Q: The target is RelE, an addiction module toxin from Paenibacillus, and the binder is a nanobody.

The target sequence is: MFKVIVYEDDQGYSPFEKFYNELDEKARTDKSARGLIKKLNYCIGILSEGGTRAGEKFTKHIQGKLWELRPDDHRVFFFLWNGNHIVLLHSFRKETKKTPKAEIEKAQRELEDWVSRHGH

The starting nanobody is: QVQLVESGGGLVQAGGSLRLSCAASGSDLLIIIMGWYRQAPGKQRELVAAIRRSGSTDYADSVKGRFTISRGNAKNTVYLQMNSLSVEDTAVYYCAARDISSGSRGLDEDSFGYWGQGTQVTVSS

This is the structural model for those sequences.
């Protein structure tokens, strides 16, 4: 069992929290958003139970400690931290065949920022 | 760990109002739903009201139009404004919270991982 937490920068801003709040608001009136937030919550629950052992249906290794969670056409970057924690970094919608290099680089910087302030 | 602290309970005459408050503190978990349950003597604990991070709300039929759940300015703070109270509203009121790792957005009692100690509301005739 893993404790799921969210990345915050040094100003207390969390890209994932912002994404989640916007999606939750959109789900009030939009069927597609309702489907996505249900799938997202489901995938996070699976991740909490099994970590990266949840299998390729739900997770994919990216590089180093960086992983992605795969709810529908969205991707959520995360990494394992402090033995029993999962840190959610940010989300993006996959609109092309390849995960954009810029998104990977952003997630790597978020991971490094977190570790620099909280340790390994 | 999340700690939930309730306040605002007490004794009130029928037709009166009370405002309950709850704050969740002590964790970097993402709380996605907060709400209120109540338990009258000899009855099962029941949902009263819940609010999501978006502000969207759910109410028990028995309190619709009389009770209003809202979020406070402080992070992870909610209020329950209870108007037009009757003797049947007498119960212990519990604050409850659910974080994102629960894997669900449901309002079943078993879906909430964090609970306050409860605050007594007594409505006299």
């Amino acid at each position: 069992m893993f404790k799921v937490i969210v990345y915050e920068d040094d100003q207390g801003y969390s890209p994932f929290e912002k994404f989640y709040n916007e999606l939750d608001e959109k789900a009030r009136t939009d069927k597609s958003a309702r489907g996505l937030i249900k799938k997202l919550n489901y995938c996070i629950g699976i991740l909490s139970e099994g970590g990266t052992r949840a299998g390729e249906k739900f997770t994919k290794h990216i590089q180093g400690k960086l992983w992605e969670l795969r709810p529908d056409d969205h991707r959520v970057f995360f990494f394992l931290w402090n033995g029993n924690h999962i840190v959610l970094l940010h989300s993006f919608r996959k609109e092309t065949k390849k995960t954009p290099k810029a998104e990977i680089e952003k997630a790597q910087r978020e991971l490094e920022d977190w570790v620099s302030r909280h340790g390994h | 760990q999340v700690q939930l602290v309730e306040s605002g309970g007490g004794l009130v005459q029928a037709g009166g109002s009370l405002r309950l408050s709850c704050a969740a503190s002590g964790s970097d978990l993402l709380i996605i739903i907060m709400g209120w349950y109540r338990q009258a003597p000899g009855k099962q604990r029941e949902l009263v009201a819940a609010i999501r991070r978006s502000g969207s709300t759910d109410y028990a039929d028995s309190v619709k139009g009389r009770f209003t759940i809202s979020r406070g300015n402080a992070k992870n703070t909610v209020y329950l404004q209870m108007n037009s109270l009757s003797v049947e509203d007498t119960a212990v009121y519990y604050c409850a919270a659910r974080d994102i790792s629960s894997g669900s957005r449901g309002l079943d009692e078993d879906s909430f991982g964090y609970w306050g100690q409860g605050t007594q509301v007594t409505v006299s005739s």

Where on the target does it sit?

A: It lies across a face formed by helices and a neighbouring strand, touching it with all three CDR loops. All structures and binding outcomes here come from computational prediction, not measurement. Residues are numbered sequentially along each chain, without an antibody scheme.

Q: The first step is R53→N in CDR2. The arginine lies against target E17 and Y20, forms a salt bridge with E17 and hydrogen-bonds to N21. What happens?

A: Predicted affinity decreases sharply. The nanobody can no longer be placed reliably on the target, so there are no new contacts to explain why. The starting design stays.

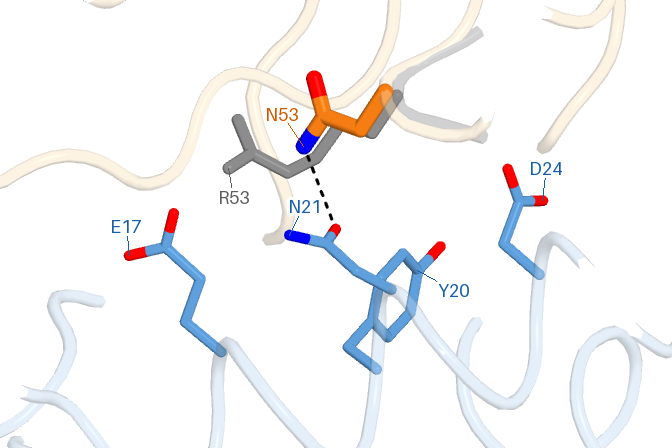
R53→N near target E17, Y20, N21 and D24, with the old side chain gray, the new one orange and target residues blue. Only one of the repeated predictions is pictured each time, with dashes for its possible hydrogen bonds; some don't hold up in repeat predictions, and the text doesn't count them.

Q: In CDR1, D28 rests against I5 on the target's strand. What does D28→W do?

A: Predicted affinity increases, making this the best design so far. W28 keeps I5, reaches target E8, W81, W114 and H118, and makes a backbone-to-backbone hydrogen bond with V6. The broad indole probably covers surface that aspartate cannot reach, helping the loop settle against the strand.

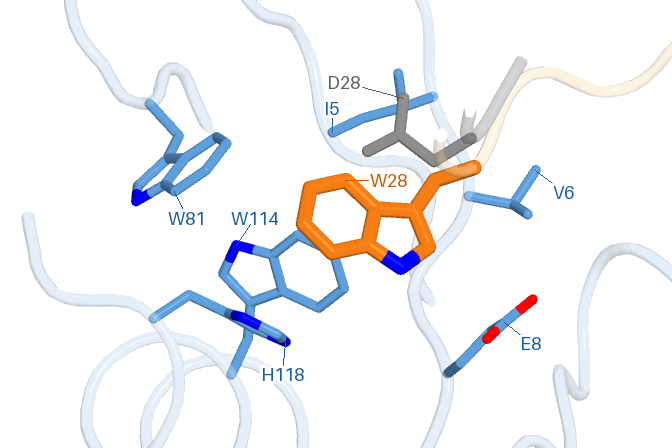
D28→W with target I5, V6, E8, W81, W114 and H118.

Q: With W28 carried forward, its neighbour L29 only grazes target K3, V4 and I5. How does L29→V fare?

A: Predicted affinity is about the same, and leucine stays. Valine still brushes target K3 and I5, while binder R105 loses contact with target I37. A side chain so lightly engaged probably has little to lose by shrinking.

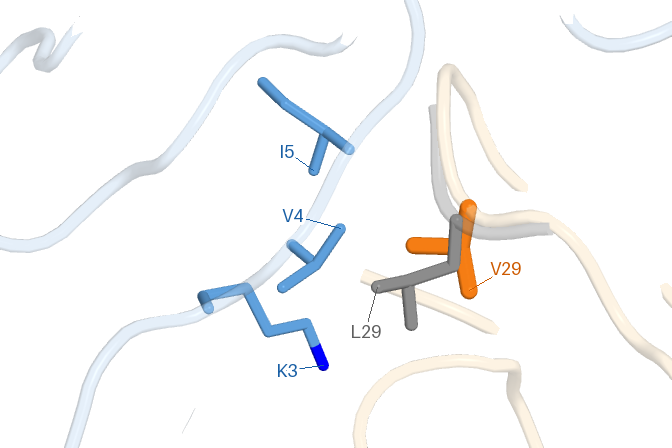
L29→V beside target K3, V4 and I5.

Q: What about R53→T, replacing the arginine that meets target E17, Y20 and N21?

A: There is little change in predicted affinity, so R53 remains. Threonine gives up those contacts and hydrogen-bonds to target D24, while the backbone of binder S54 gains a hydrogen bond to target R28. These may compensate. The salt bridge thus seems dispensable, and its loss alone cannot explain the asparagine result.

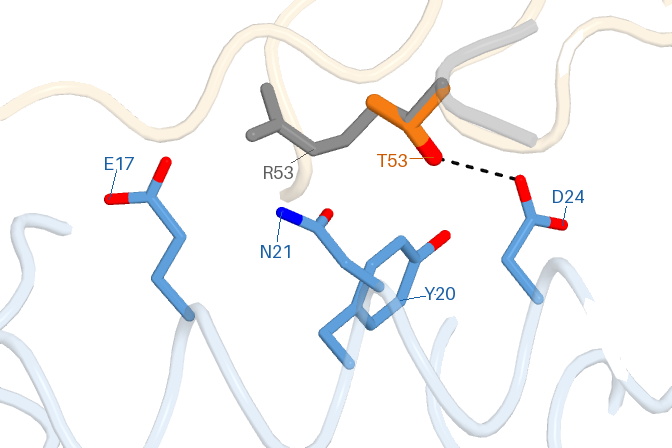
R53→T near target E17, Y20, N21 and D24.

Q: Binder W28 touches target I5, E8, W81, W114 and H118, and bonds to the V6 backbone. What follows from W28→T?

A: A large decrease in predicted affinity follows, and no dependable binding arrangement emerges. Threonine is presumably too small to replace the ring, though size is not the whole story, since the original aspartate supports a modelled complex.

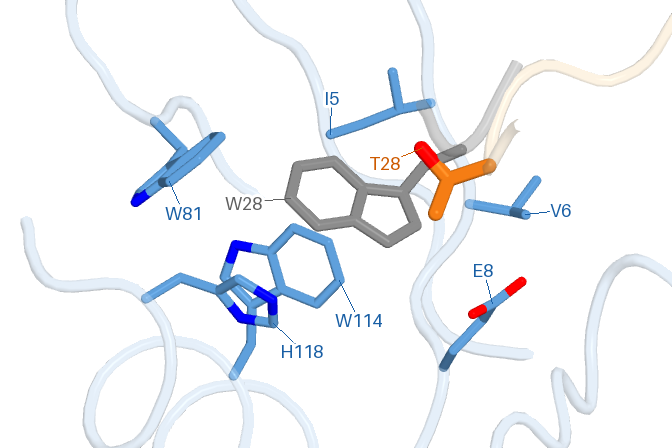
W28→T with target I5, V6, E8, W81, W114 and H118.

Q: In CDR3, G103 makes only glancing contact with target N41, Y42 and G45. What does G103→T bring?

A: Predicted affinity holds roughly steady, and the edit is not kept. Threonine settles against target G45, while binder R105 loses target I37. There appears to be room for a side chain, without a net benefit.

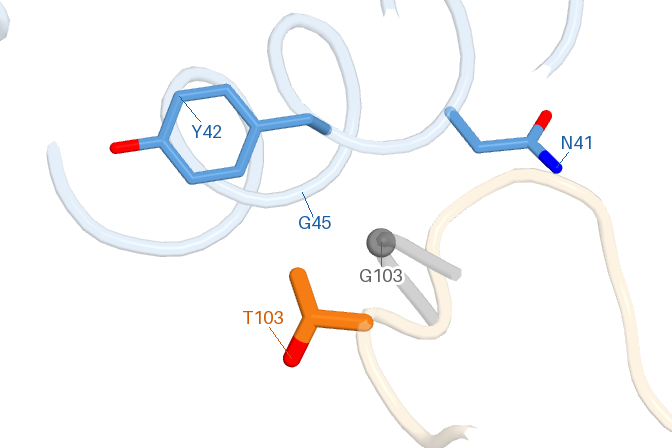
G103→T near target N41, Y42 and G45.

Q: And G103→F, putting a ring on that same lightly touching glycine?

A: Again predicted affinity is essentially unchanged, so glycine stays. Phenylalanine lies against target Y42, G45, I46 and E49, and binder R105 again loses target I37. Gains and losses may cancel, or this patch may contribute little. More contact does not automatically improve a design.

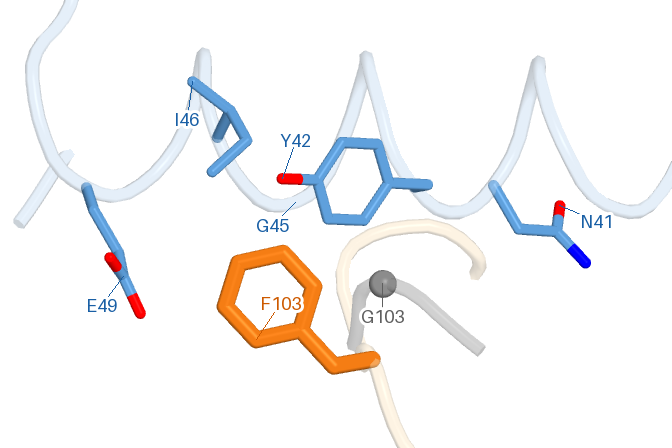
G103→F with target N41, Y42, G45, I46 and E49.

Q: Back in CDR1, L30 nestles against target V6, F16, E17 and Y20. How does L30→V turn out?

A: Predicted affinity decreases greatly. Valine keeps target V6 and Y20 but loses F16 and E17, suggesting that leucine's extra reach is needed to span this largely hydrophobic patch. Binder R105 also loses target I37, but that happens in neutral steps too, making it a less likely cause.

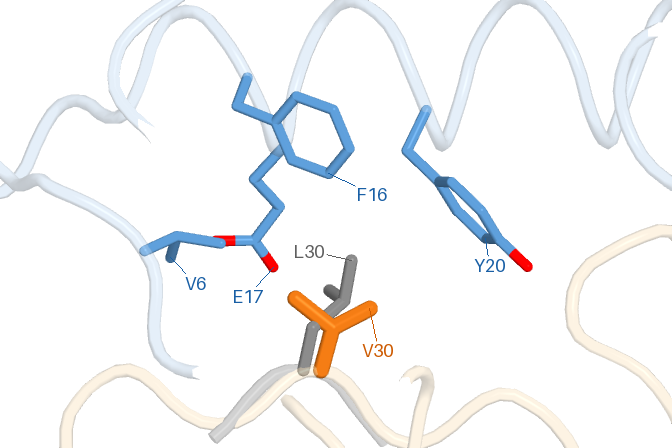
L30→V among target V6, F16, E17 and Y20.

Q: The next step is S101→M in CDR3, where serine touches target V4. What is the result?

A: The result is a steep decrease in predicted affinity. Methionine touches target K3 as well as V4, and binder L29 gains target I5, but binder R53 loses target Y20. The longer side chain may nudge the nanobody out of position, although the contacts do not establish that.

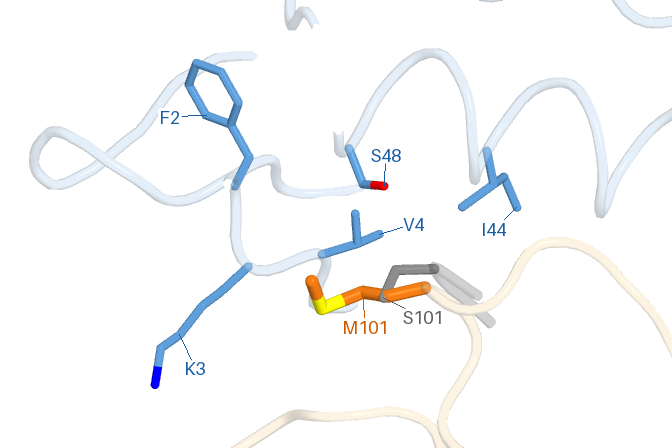
S101→M near target F2, K3, V4, I44 and S48.

Q: Also in CDR3, R105 forms a salt bridge with target D24 and leans on I37 and N41. What does R105→Y do?

A: Predicted affinity increases greatly, and Y105 joins W28 in the best design so far. Tyrosine hydrogen-bonds to target D24 and lies against I37 and K38. It plausibly keeps a polar partner for the aspartate while offering the helix a rigid ring, with no positive charge beside the lysine.

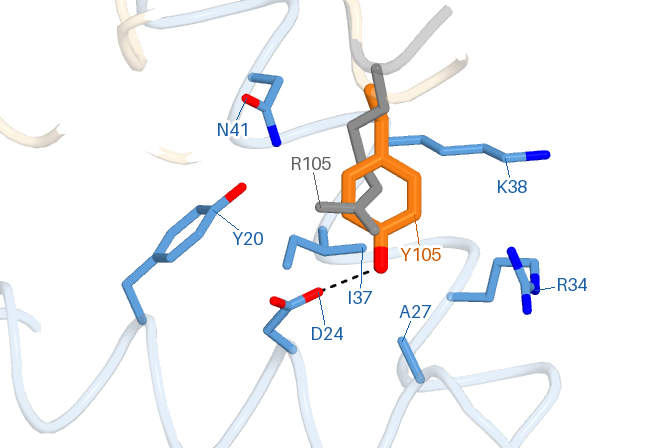
R105→Y with target Y20, D24, A27, R34, I37, K38 and N41.

Q: In that design, the adjacent S104 just brushes target N41. What about S104→N?

A: This edit increases predicted affinity and is carried forward with W28 and Y105. Asparagine itself still only skims target N41, but binder Y105 now rests against that residue. The benefit may be indirect, through the shape of the loop.

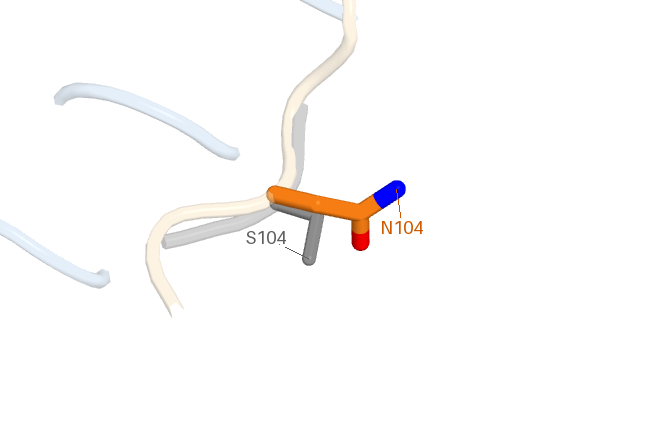
S104→N, with no target residue close enough to be drawn.

Q: In CDR2, S54 sits against target D24 and R28, with a backbone hydrogen bond to D24. How does S54→Y compare?

A: Predicted affinity decreases by a wide margin, although tyrosine keeps those contacts. Elsewhere, binder I100 and S101 gain interactions with target V4, and binder Y105 gains a hydrogen bond to target Y20 while losing K38. The bulky ring may shift the whole interface, but the contacts give no clear explanation.

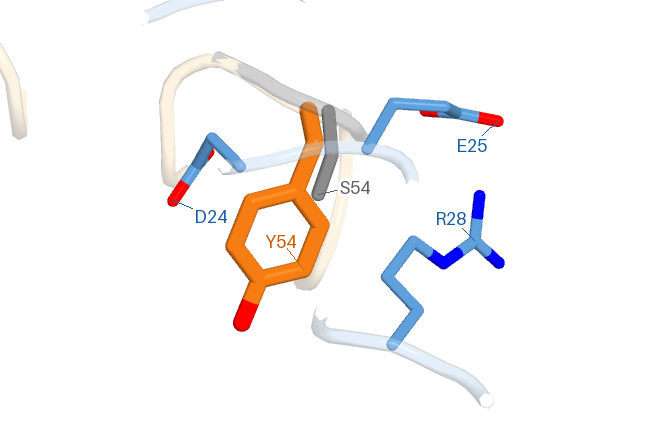
S54→Y beside target D24, E25 and R28.

Q: In CDR1, I32 presses on target Y20. What happens with I32→F?

A: There is a large decrease in predicted affinity. Phenylalanine still meets target Y20, but binder R53 loses that residue, and binder S54 loses its backbone bond to target D24 and its contact with R28. New links from binder R52, N104 and Y105 to target D24, N41 and R34, respectively, do not compensate. The ring probably unsettles CDR2.

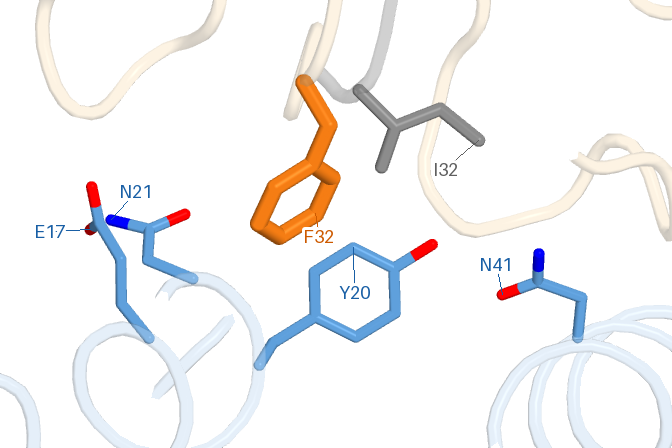
I32→F near target E17, Y20, N21 and N41.

Q: And I32→V, which trims one carbon from the isoleucine against target Y20?

A: Predicted affinity decreases, though less than with phenylalanine. Valine keeps the contact with target Y20, so the cost may come from a looser fit against the same partner.

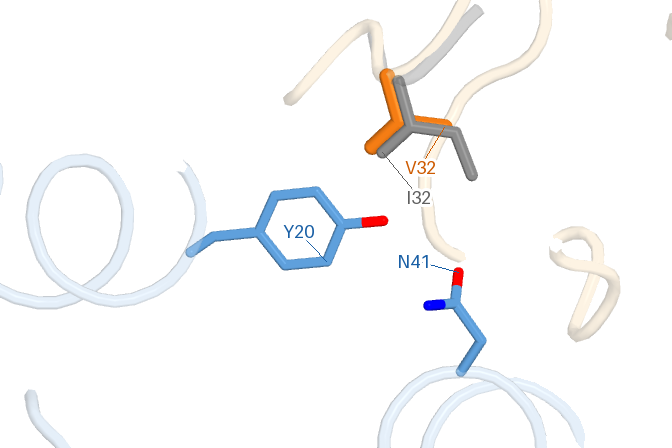
I32→V with target Y20 and N41.

Q: What about I32→A, leaving just a methyl group where isoleucine meets target Y20?

A: Here predicted affinity decreases sharply. Alanine still touches Y20, while binder S54 gains a hydrogen bond to target D24 and binder S56 reaches target R28. Taken together, the variants suggest a space that isoleucine fills, smaller residues underfill and phenylalanine crowds.

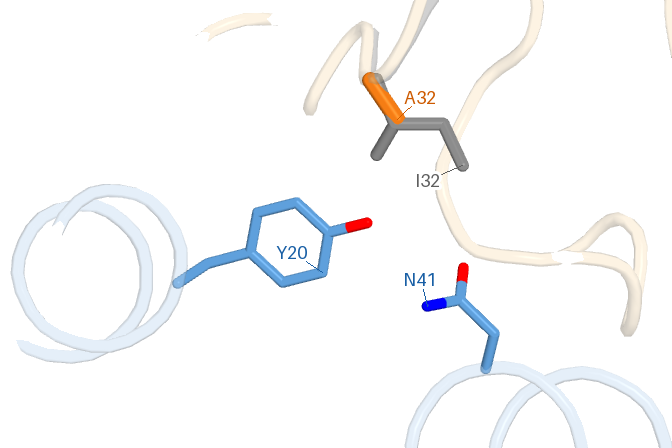
I32→A with target Y20 and N41.

Q: W28→I puts a branched hydrophobic residue in place of the ring that contacts target I5, V6, E8, W81, W114 and H118. How does it fare?

A: The decrease in predicted affinity is large. Isoleucine retains only target I5, and the backbone bond to V6 disappears. Hydrophobicity alone seems insufficient without tryptophan's breadth.

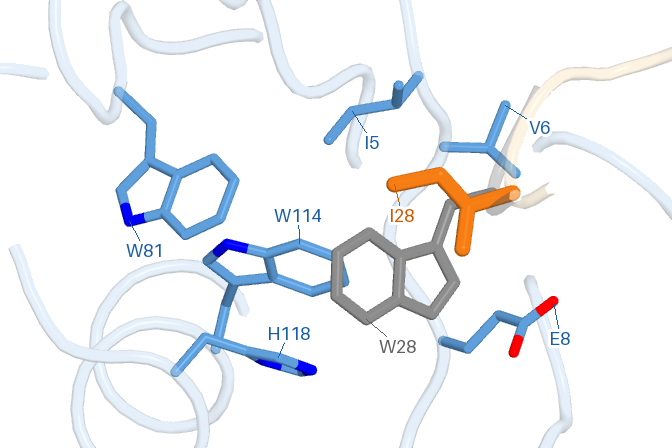
W28→I with target I5, V6, E8, W81, W114 and H118.

Q: Which design is best overall?

A: The one combining D28→W, S104→N and R105→Y. Its predicted affinity is far higher than the starting nanobody's, and its interface is modelled with confidence.

Its sequence is: QVQLVESGGGLVQAGGSLRLSCAASGSWLLIIIMGWYRQAPGKQRELVAAIRRSGSTDYADSVKGRFTISRGNAKNTVYLQMNSLSVEDTAVYYCAARDISSGNYGLDEDSFGYWGQGTQVTVSS

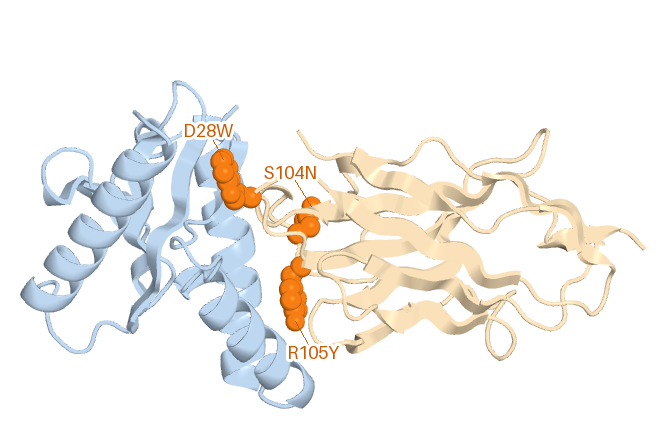
The whole final complex, with the target pale blue, the binder pale orange and the changed side chains W28, N104 and Y105 as orange spheres.

Q: What does this target want from a binder?

A: The predictions favor two aromatic anchors: tryptophan at binder position 28, against target I5, W81, W114 and H118, and tyrosine at 105, bonding to target D24 and lying along I37, K38 and N41. Asparagine at binder 104 helps, perhaps by positioning that tyrosine.

Around target F16 and Y20, they favor closely fitted aliphatic side chains, with leucine at binder 30 and isoleucine at 32. Binder I100 shares this patch, though no edit tests it. Binder 53 accepts arginine or threonine, each with a polar partner, and the edits at 29 and 103 make little difference.

On the binder, the predictions argue against asparagine at 53, shrinking 28, 30 or 32, and adding bulk at 32, 54 or 101, even when new contacts appear.